The target is a luciferase domain-containing protein from Actinomycetes.

Target sequence: MSKSLRDALAGLDGVVEARSAFKDETAYWVNGKEIAHFEGERAIDIRLTRAGIRDRRQELRADPRVRLRPTASDWLTVEFAAADEEFVVALVEAAAAVHRAPTGTIAEPPPTGSDLARRRRFH

Starting minibinder: NPPPPDERGYYDNPSREQLEELLGAAIAQYKRLVAKYKAAGGTSRDLLIRIQRAANSIRMLQRRLRRMQ

The predicted pose of the binder on its target:
Amino acid sequence: MSKSLRDALAGLDGVVEARSAFKDETAYWVNGKEIAHFEGERAIDIRLTRAGIRDRRQELRADPRVRLRPTASDWLTVEFAAADEEFVVALVEAAAAVHRAPTGTIAEPPPTGSDLARRRRFH
Amino acid sequence: NPPPPDERGYYDNPSREQLEELLGAAIAQYKRLVAKYKAAGGTSRDLLIRIQRAANSIRMLQRRLRRMQ
Repeated sequence: MSKSLRDALAGLDGVVEARSAFKDETAYWVNGKEIAHFEGERAIDIRLTRAGIRDRRQELRADPRVRLRPTASDWLTVEFAAADEEFVVALVEAAAAVHRAPTGTIAEPPPTGSDLARRRRFH
Repeated sequence: NPPPPDERGYYDNPSREQLEELLGAAIAQYKRLVAKYKAAGGTSRDLLIRIQRAANSIRMLQRRLRRMQ
């Protein structure tokens, strides 16, 4: 499995790389929800959601790298080689975008974050 | 064929141990983003937004863990 693929996935906005809750694999989490996990070295399951899959149905059905579930599901599988890593990153980004909170919400900083925000603003 | 299990219930309910591991990873990521922000001069709006999003995730995970006791 490519270190560059893992680094690219972990670098996506709002994505945390951690163990999968459901497989003995590396996974990617957004807002406390697992949105992707590897399935061996050549496949990744991606939680694009039923709506996201529906909205891209023609594209996803046409791509031989994509396996859709036989019944309605939030998940699809991508089988990939090294040449397909940009495709994988793009699809995981699409899944991450679906699971991000709206950016217009003002959130309380965590205990460790508030001091940083204050320091930044005084320059 | 019977219908599949409730997929969202399954994937939305990891164990307490799994959420604690995720919280640790989220805190580590938050700290790395803060370090990047300082190294870039403390002026990157993109990094500040990512830091804010990471902070929100940490708080949400802490709330979920408290609800599990």

All structures and binding effects described here are computed, and none has been measured.

## Step 1: Y37, A55, R64

The starting design is the first template, and it receives the mutations Y37→H, A55→Q and R64→M. Of these binder residues, only R64 engages the target, hydrogen-bonding to the backbone of G32.

The variant is strongly disfavored by the calculation. M64 rests against target N31, but methionine cannot donate the hydrogen bond. The binder also shifts and loses the salt bridge from its R8 to target D74, so the damage may extend beyond the mutated sites.

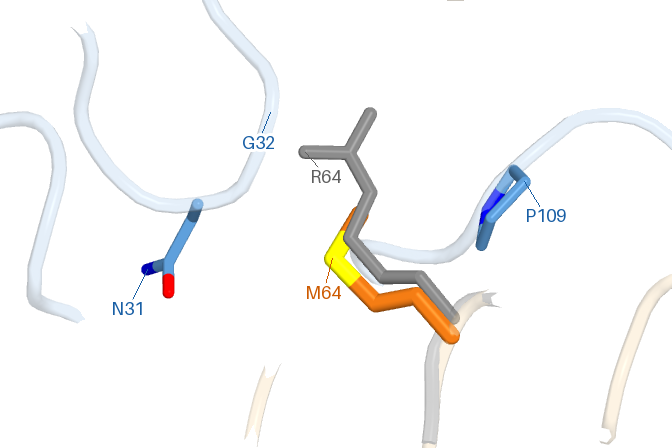
R64→M near target N31 and G32, with the old binder laid onto the new pose (old side chain gray, new orange, target blue). Here and below, any dashes link polar atoms that lie close in one sampled model; the text goes by what most predictions agree on, which may be fewer bonds.

## Step 2: E7, I51, R59

The mutations are E7→S, I51→M and R59→N. In the binder's N-terminal loop, E7 hydrogen-bonds to target S73 and the D74 backbone and lies against W75. The others make no lasting contact.

This combination scores far below the template. None of the new residues holds the target. Serine is probably too short to replace E7, though the other mutations may contribute.

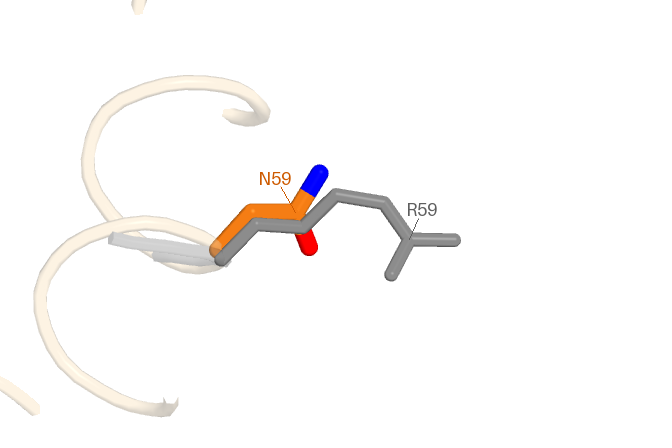
R59→N, with the old binder laid onto the new pose and no target residue close enough to draw.

## Step 3: Q18, S44, A55

Next come Q18→E, S44→V and A55→V. Only Q18, in helix 1, meets the target, touching A21 and hydrogen-bonding to its backbone.

Binding is predicted to be greatly impaired, and the binder cannot be placed reliably. Glutamate lacks glutamine's hydrogen-bond donor and may put a charge in a poorly suited spot, but without a pose this is conjecture.

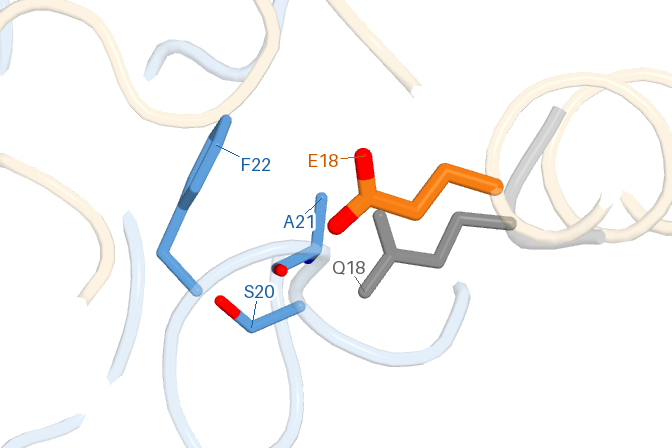
Q18→E near target S20, A21 and F22, with the variant laid onto the earlier pose.

## Step 4: A26, R53, R59

This step combines A26→L, R53→F and R59→K. A26 touches target V16, while R53, in helix 2, forms a salt bridge with target D13 and lies along G14 and R100. R59 has no partner.

The result scores below the template. L26 still meets V16, and F53 retains G14 and R100 but loses D13. Removing the salt bridge plausibly costs more than is gained by ending the repulsion from R100.

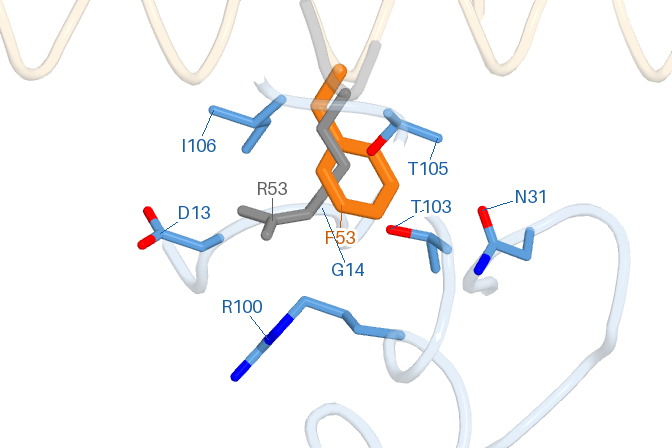
R53→F among target residues including D13, G14 and R100.

## Step 5: R8, Y37, T43

Here the mutations are R8→I, Y37→E and T43→K. Loop residue R8 pairs with target D74, whereas the others lack steady contacts.

The calculation heavily disfavors this set. I8 leaves the target, and neighboring E7 loses its hydrogen bonds. The arginine may have been holding this part of the loop in place.

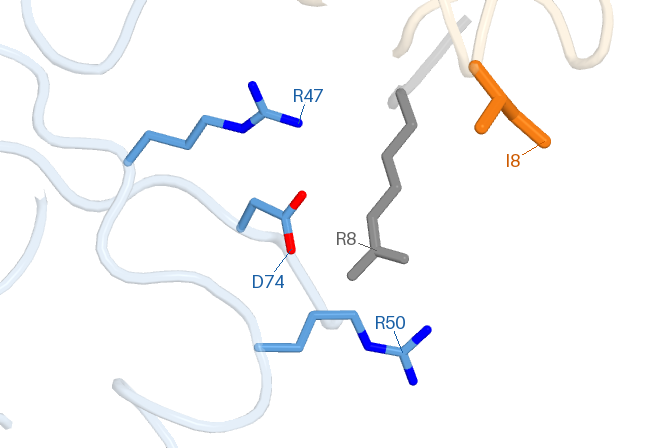
R8→I near target R47, R50 and D74.

## Step 6: R8, A25, R45, L48

R8→Y accompanies A25→N, R45→M and L48→F. R8 bridges to target D74, A25 grazes target V16, E17 and A18, and the rest make no stable contact.

The variant falls far below the template, with no dependable binding pose. Tyrosine cannot replace the salt bridge, and asparagine may crowd the strand beside position 25.

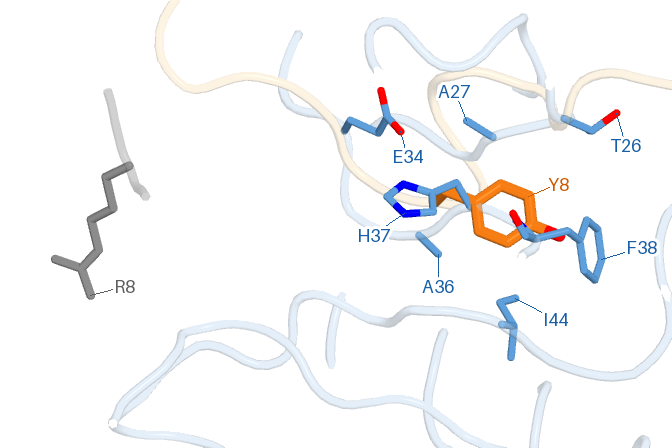
R8→Y with target residues including E34, H37 and F38, the variant laid onto the earlier pose.

## Step 7: R8, D12, E21, R50

The mutations are R8→K, D12→E, E21→S and R50→P. Binder R8 and D12 form salt bridges with target D74 and R47, respectively. E21 lies against target R19, and binder R50 contacts target D13 and the G11 backbone.

These changes are predicted to impair binding severely, leaving the pose uncertain. The loop keeps its charges but changes its reach, and proline probably disturbs helix 2. The effects cannot be separated.

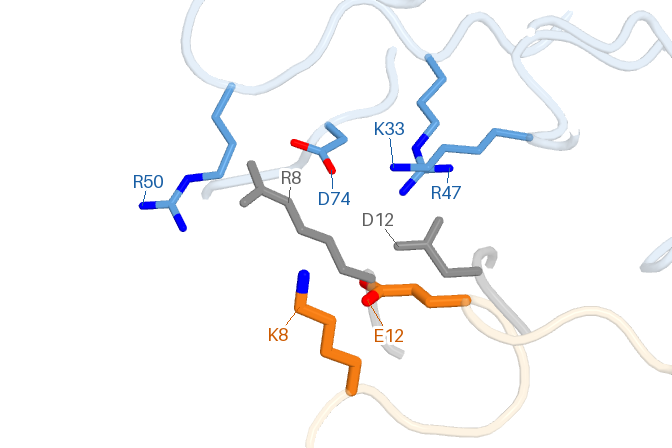
R8→K and D12→E near target K33, R47 and D74, with the variant laid onto the earlier pose.

## Step 8: P5, Q18, L22, S57

Now consider P5→E, Q18→I, L22→I and S57→Q. P5 has no partner, Q18 contacts target A21, L22 touches target V16, W29 and G32, and S57 brushes target N31.

The calculation favors this variant, which becomes the template. I18 covers target R19, A21 and W29, while I22 retains only W29. Q57 hydrogen-bonds to the N31 backbone, and E5 pairs with target R50. As the pose shifts, E7 loses its hydrogen bonds, and binder Y11 gains a backbone bond to target E34. Nonpolar burial around W29 and the new polar contacts probably share the credit.

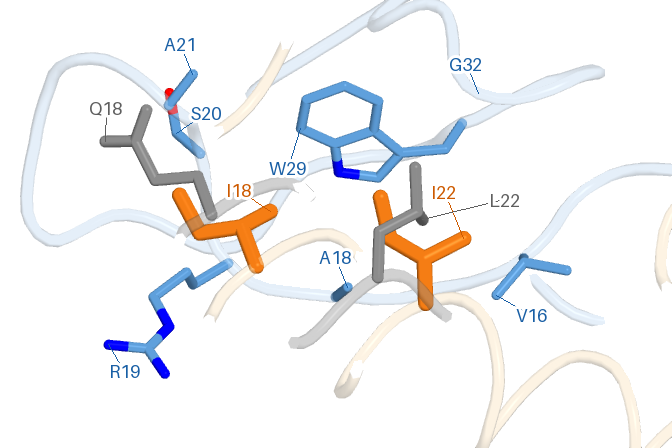
Q18→I and L22→I near target V16, R19, A21 and W29.

## Step 9: N1, D12, E17, E21

The new template receives N1→Q, D12→N, E17→A and E21→R. The N1 backbone bonds to target E39, D12 pairs with target R47, and both glutamates form salt bridges with target R19.

The variant scores far lower and has no trustworthy pose. A likely cause is that R19 loses its acidic partners and faces another positive charge.

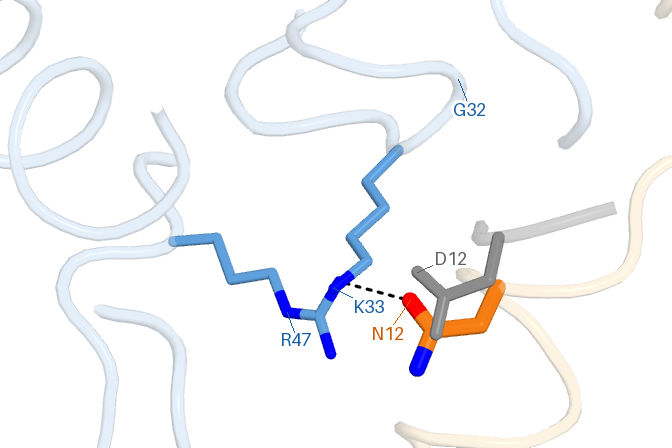
D12→N near target G32, K33 and R47.

## Step 10: Y10, A26, L48

The mutations are Y10→G, A26→T and L48→A. Y10 only skims target A21, F22 and W29, A26 skims target V16, and L48 has no steady contact.

The set is predicted to improve binding and is carried forward. Contacts at the mutated sites hardly change, so they do not explain the gain. Elsewhere, binder A25 settles against target V16, and Q57 bonds to the target's G14 backbone.

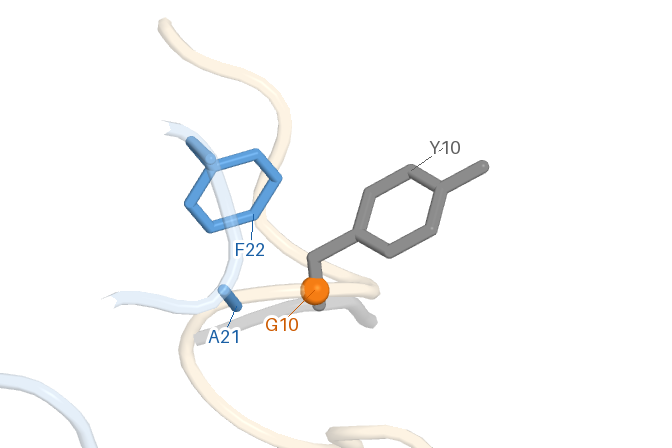
Y10→G beside target A21 and F22.

## Step 11: E7, Q57, L61

This step tries E7→Q, Q57→F and L61→V. E7 now touches target F22, Q57 engages target G14 and N31, and L61 grazes target G32.

The variant scores about level with the template, which is retained. Q7 keeps F22, F57 covers N31 and G32, and V61 loses contact. Added aromatic surface may offset the hydrogen bonding that Q57 supplied.

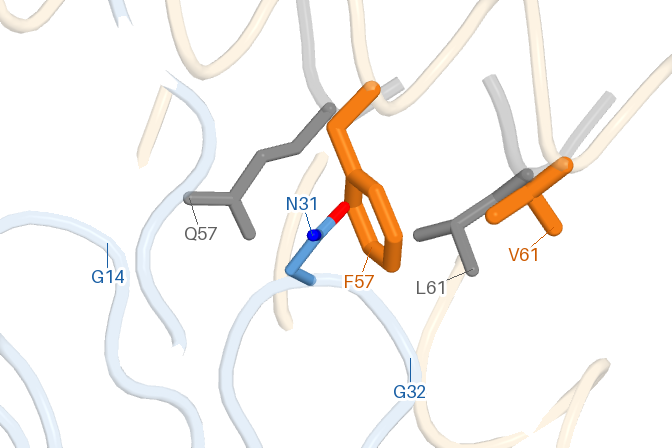
Q57→F and L61→V near target G14, N31 and G32.

## Step 12: K31, I49, L61

Next are K31→N, I49→T and L61→Y. Of the old binder residues, only L61 reaches the target, lightly, at G32.

This variant scores above the template and replaces it. Y61 lies against G32 and hydrogen-bonds to its backbone, while T49 brushes target T103 and binder N31 stays free. R53 also gains a bond to the target's A101 backbone. Tyrosine is a plausible contributor, since glycine leaves its backbone accessible to a ring and hydroxyl.

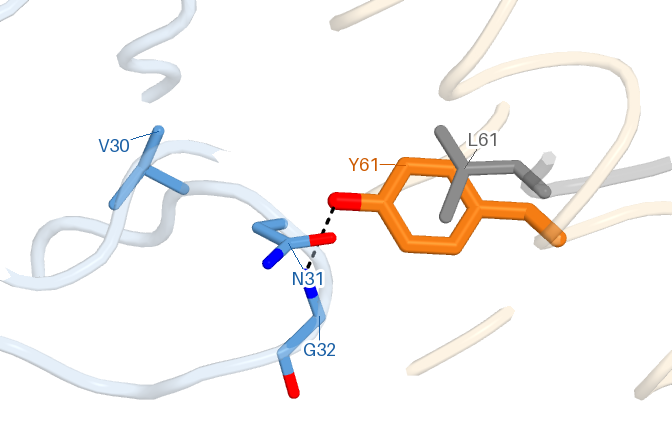
L61→Y beside target V30, N31 and G32.

## Step 13: Y11, T26, Q29, R64

The mutations are Y11→L, T26→E, Q29→S and R64→V. Y11 sits against target F22, E34 and W75. Q29 touches target V16 and bonds to the V15 backbone, while T26 and R64 graze V16 and G32, respectively.

The calculation strongly disfavors the result. The binder adopts a different pose, with E26 paired to target R67, and L11 and V64 against target P70. Shortening both Y11 and Q29 may undermine the original site.

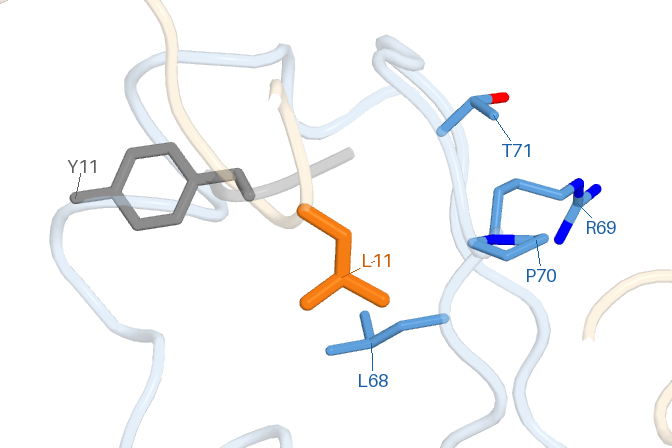
Y11→L near target L68, R69 and P70, with the old binder laid onto the new pose.

## Step 14: P2, Y11, D12, E17

Here P2→K joins Y11→W, D12→N and E17→V. Y11 contacts target F22, E34 and W75, and D12 bridges to target R47. P2 brushes target D45 and R69, and E17 brushes target R19.

Predicted binding is essentially unchanged, and the template stays. W11 meets F22 and R47, while K2 and N12 make no steady contact. New contacts from binder E5, including a salt bridge to target K23, may compensate. The D12 salt bridge appears dispensable in this setting.

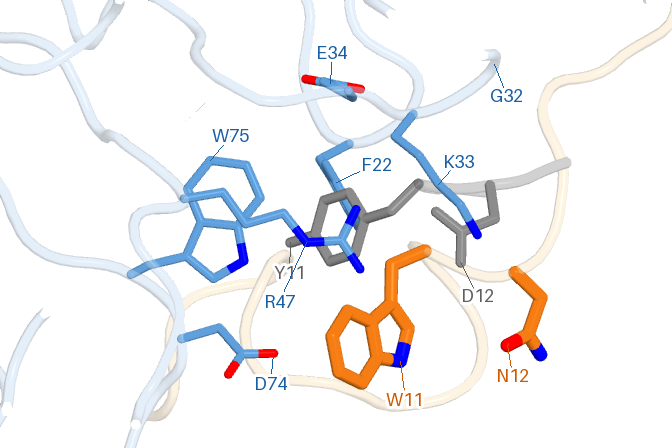
Y11→W and D12→N near target F22, E34, R47 and W75.

## Step 15: P3, Y11, I22, R53

The mutations are P3→E, Y11→M, I22→V and R53→K. P3 is free, Y11 occupies the target's F22 patch, and I22 touches target W29. R53 engages target D13, G14, R100, A101 and T103.

The calculation disfavors this set, although E3 pairs with target R69 and V22 keeps W29. M11 leaves the aromatic patch. K53 preserves the D13 salt bridge but loses the surrounding contacts, suggesting that arginine supplies more than charge.

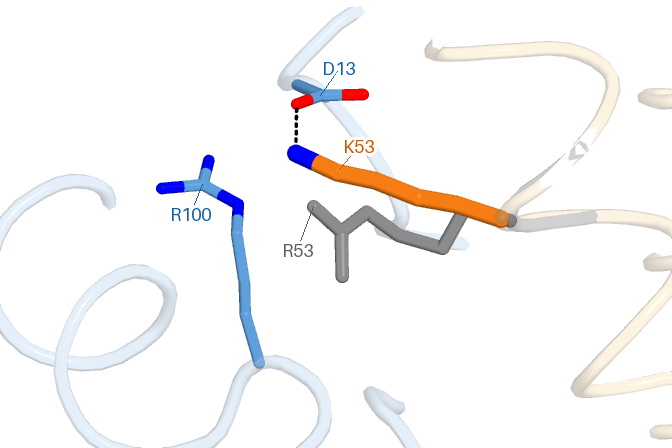
R53→K near target D13 and R100, with the old binder laid onto the new pose.

## Step 16: Y11, R45, Y61

This step combines Y11→F, R45→W and Y61→W. Y11 contacts target F22, E34 and W75, R45 has no partner, and Y61 bonds to the target's G32 backbone.

The variant scores below the template. F11 meets F22 and R47 but loses E34 and W75. W61 touches target W29 and G32 without the hydrogen bond, and W45 reaches target A107. The added contacts apparently fail to offset the losses, which include binder I18 leaving W29.

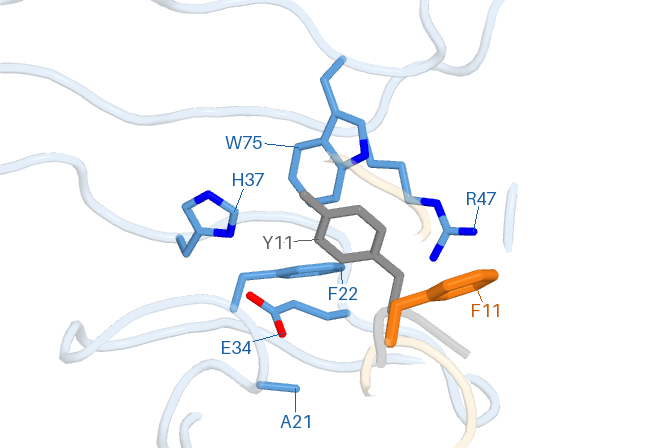
Y11→F near target F22, E34, R47 and W75.

## What this target wants

The best design comes from step 12 and carries the mutations of steps 8, 10 and 12. It scores far above the start, with a confidently predicted interface.

Final minibinder: NPPPEDERGGYDNPSREILEEILGATIAQYNRLVAKYKAAGGTSRDLATRIQRAANQIRMYQRRLRRMQ

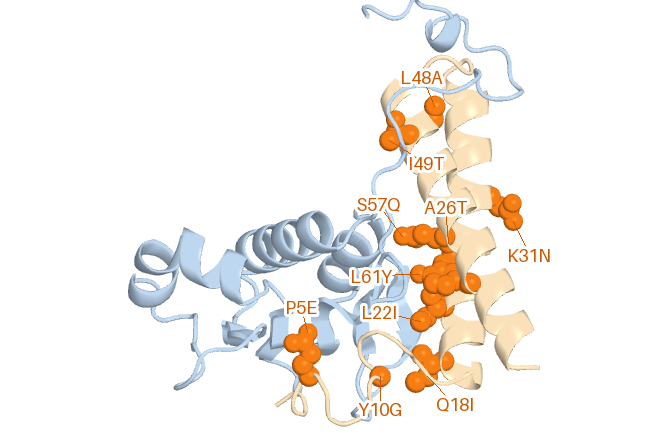
The final complex, with the target pale blue, the binder pale orange and side chains that differ from the start as orange spheres.

Because mutations always come in groups, individual preferences are inferences. In the binder's loop, the predictions favor a large aromatic at position 11 against target F22: tyrosine, or perhaps tryptophan. Along helix 1, they favor isoleucines at 18 and 22 over target W29, glutamate at 21 facing target R19, and a small A25 and hydrogen-bonding Q29 beside target V15 and V16.

In helix 2, they favor arginines at 50 and 53 around target D13. Q57 and Y61 reach the exposed target backbone at G14, N31 and G32, although phenylalanine at 57 seems tolerated.

The predictions argue against nonaromatic residues at 11, a positive charge at 21, proline within helix 2, and replacing R53. Every variant that replaces R8 or R64 also scores far lower, so both are best kept, even though neither is a main contact in the final complex.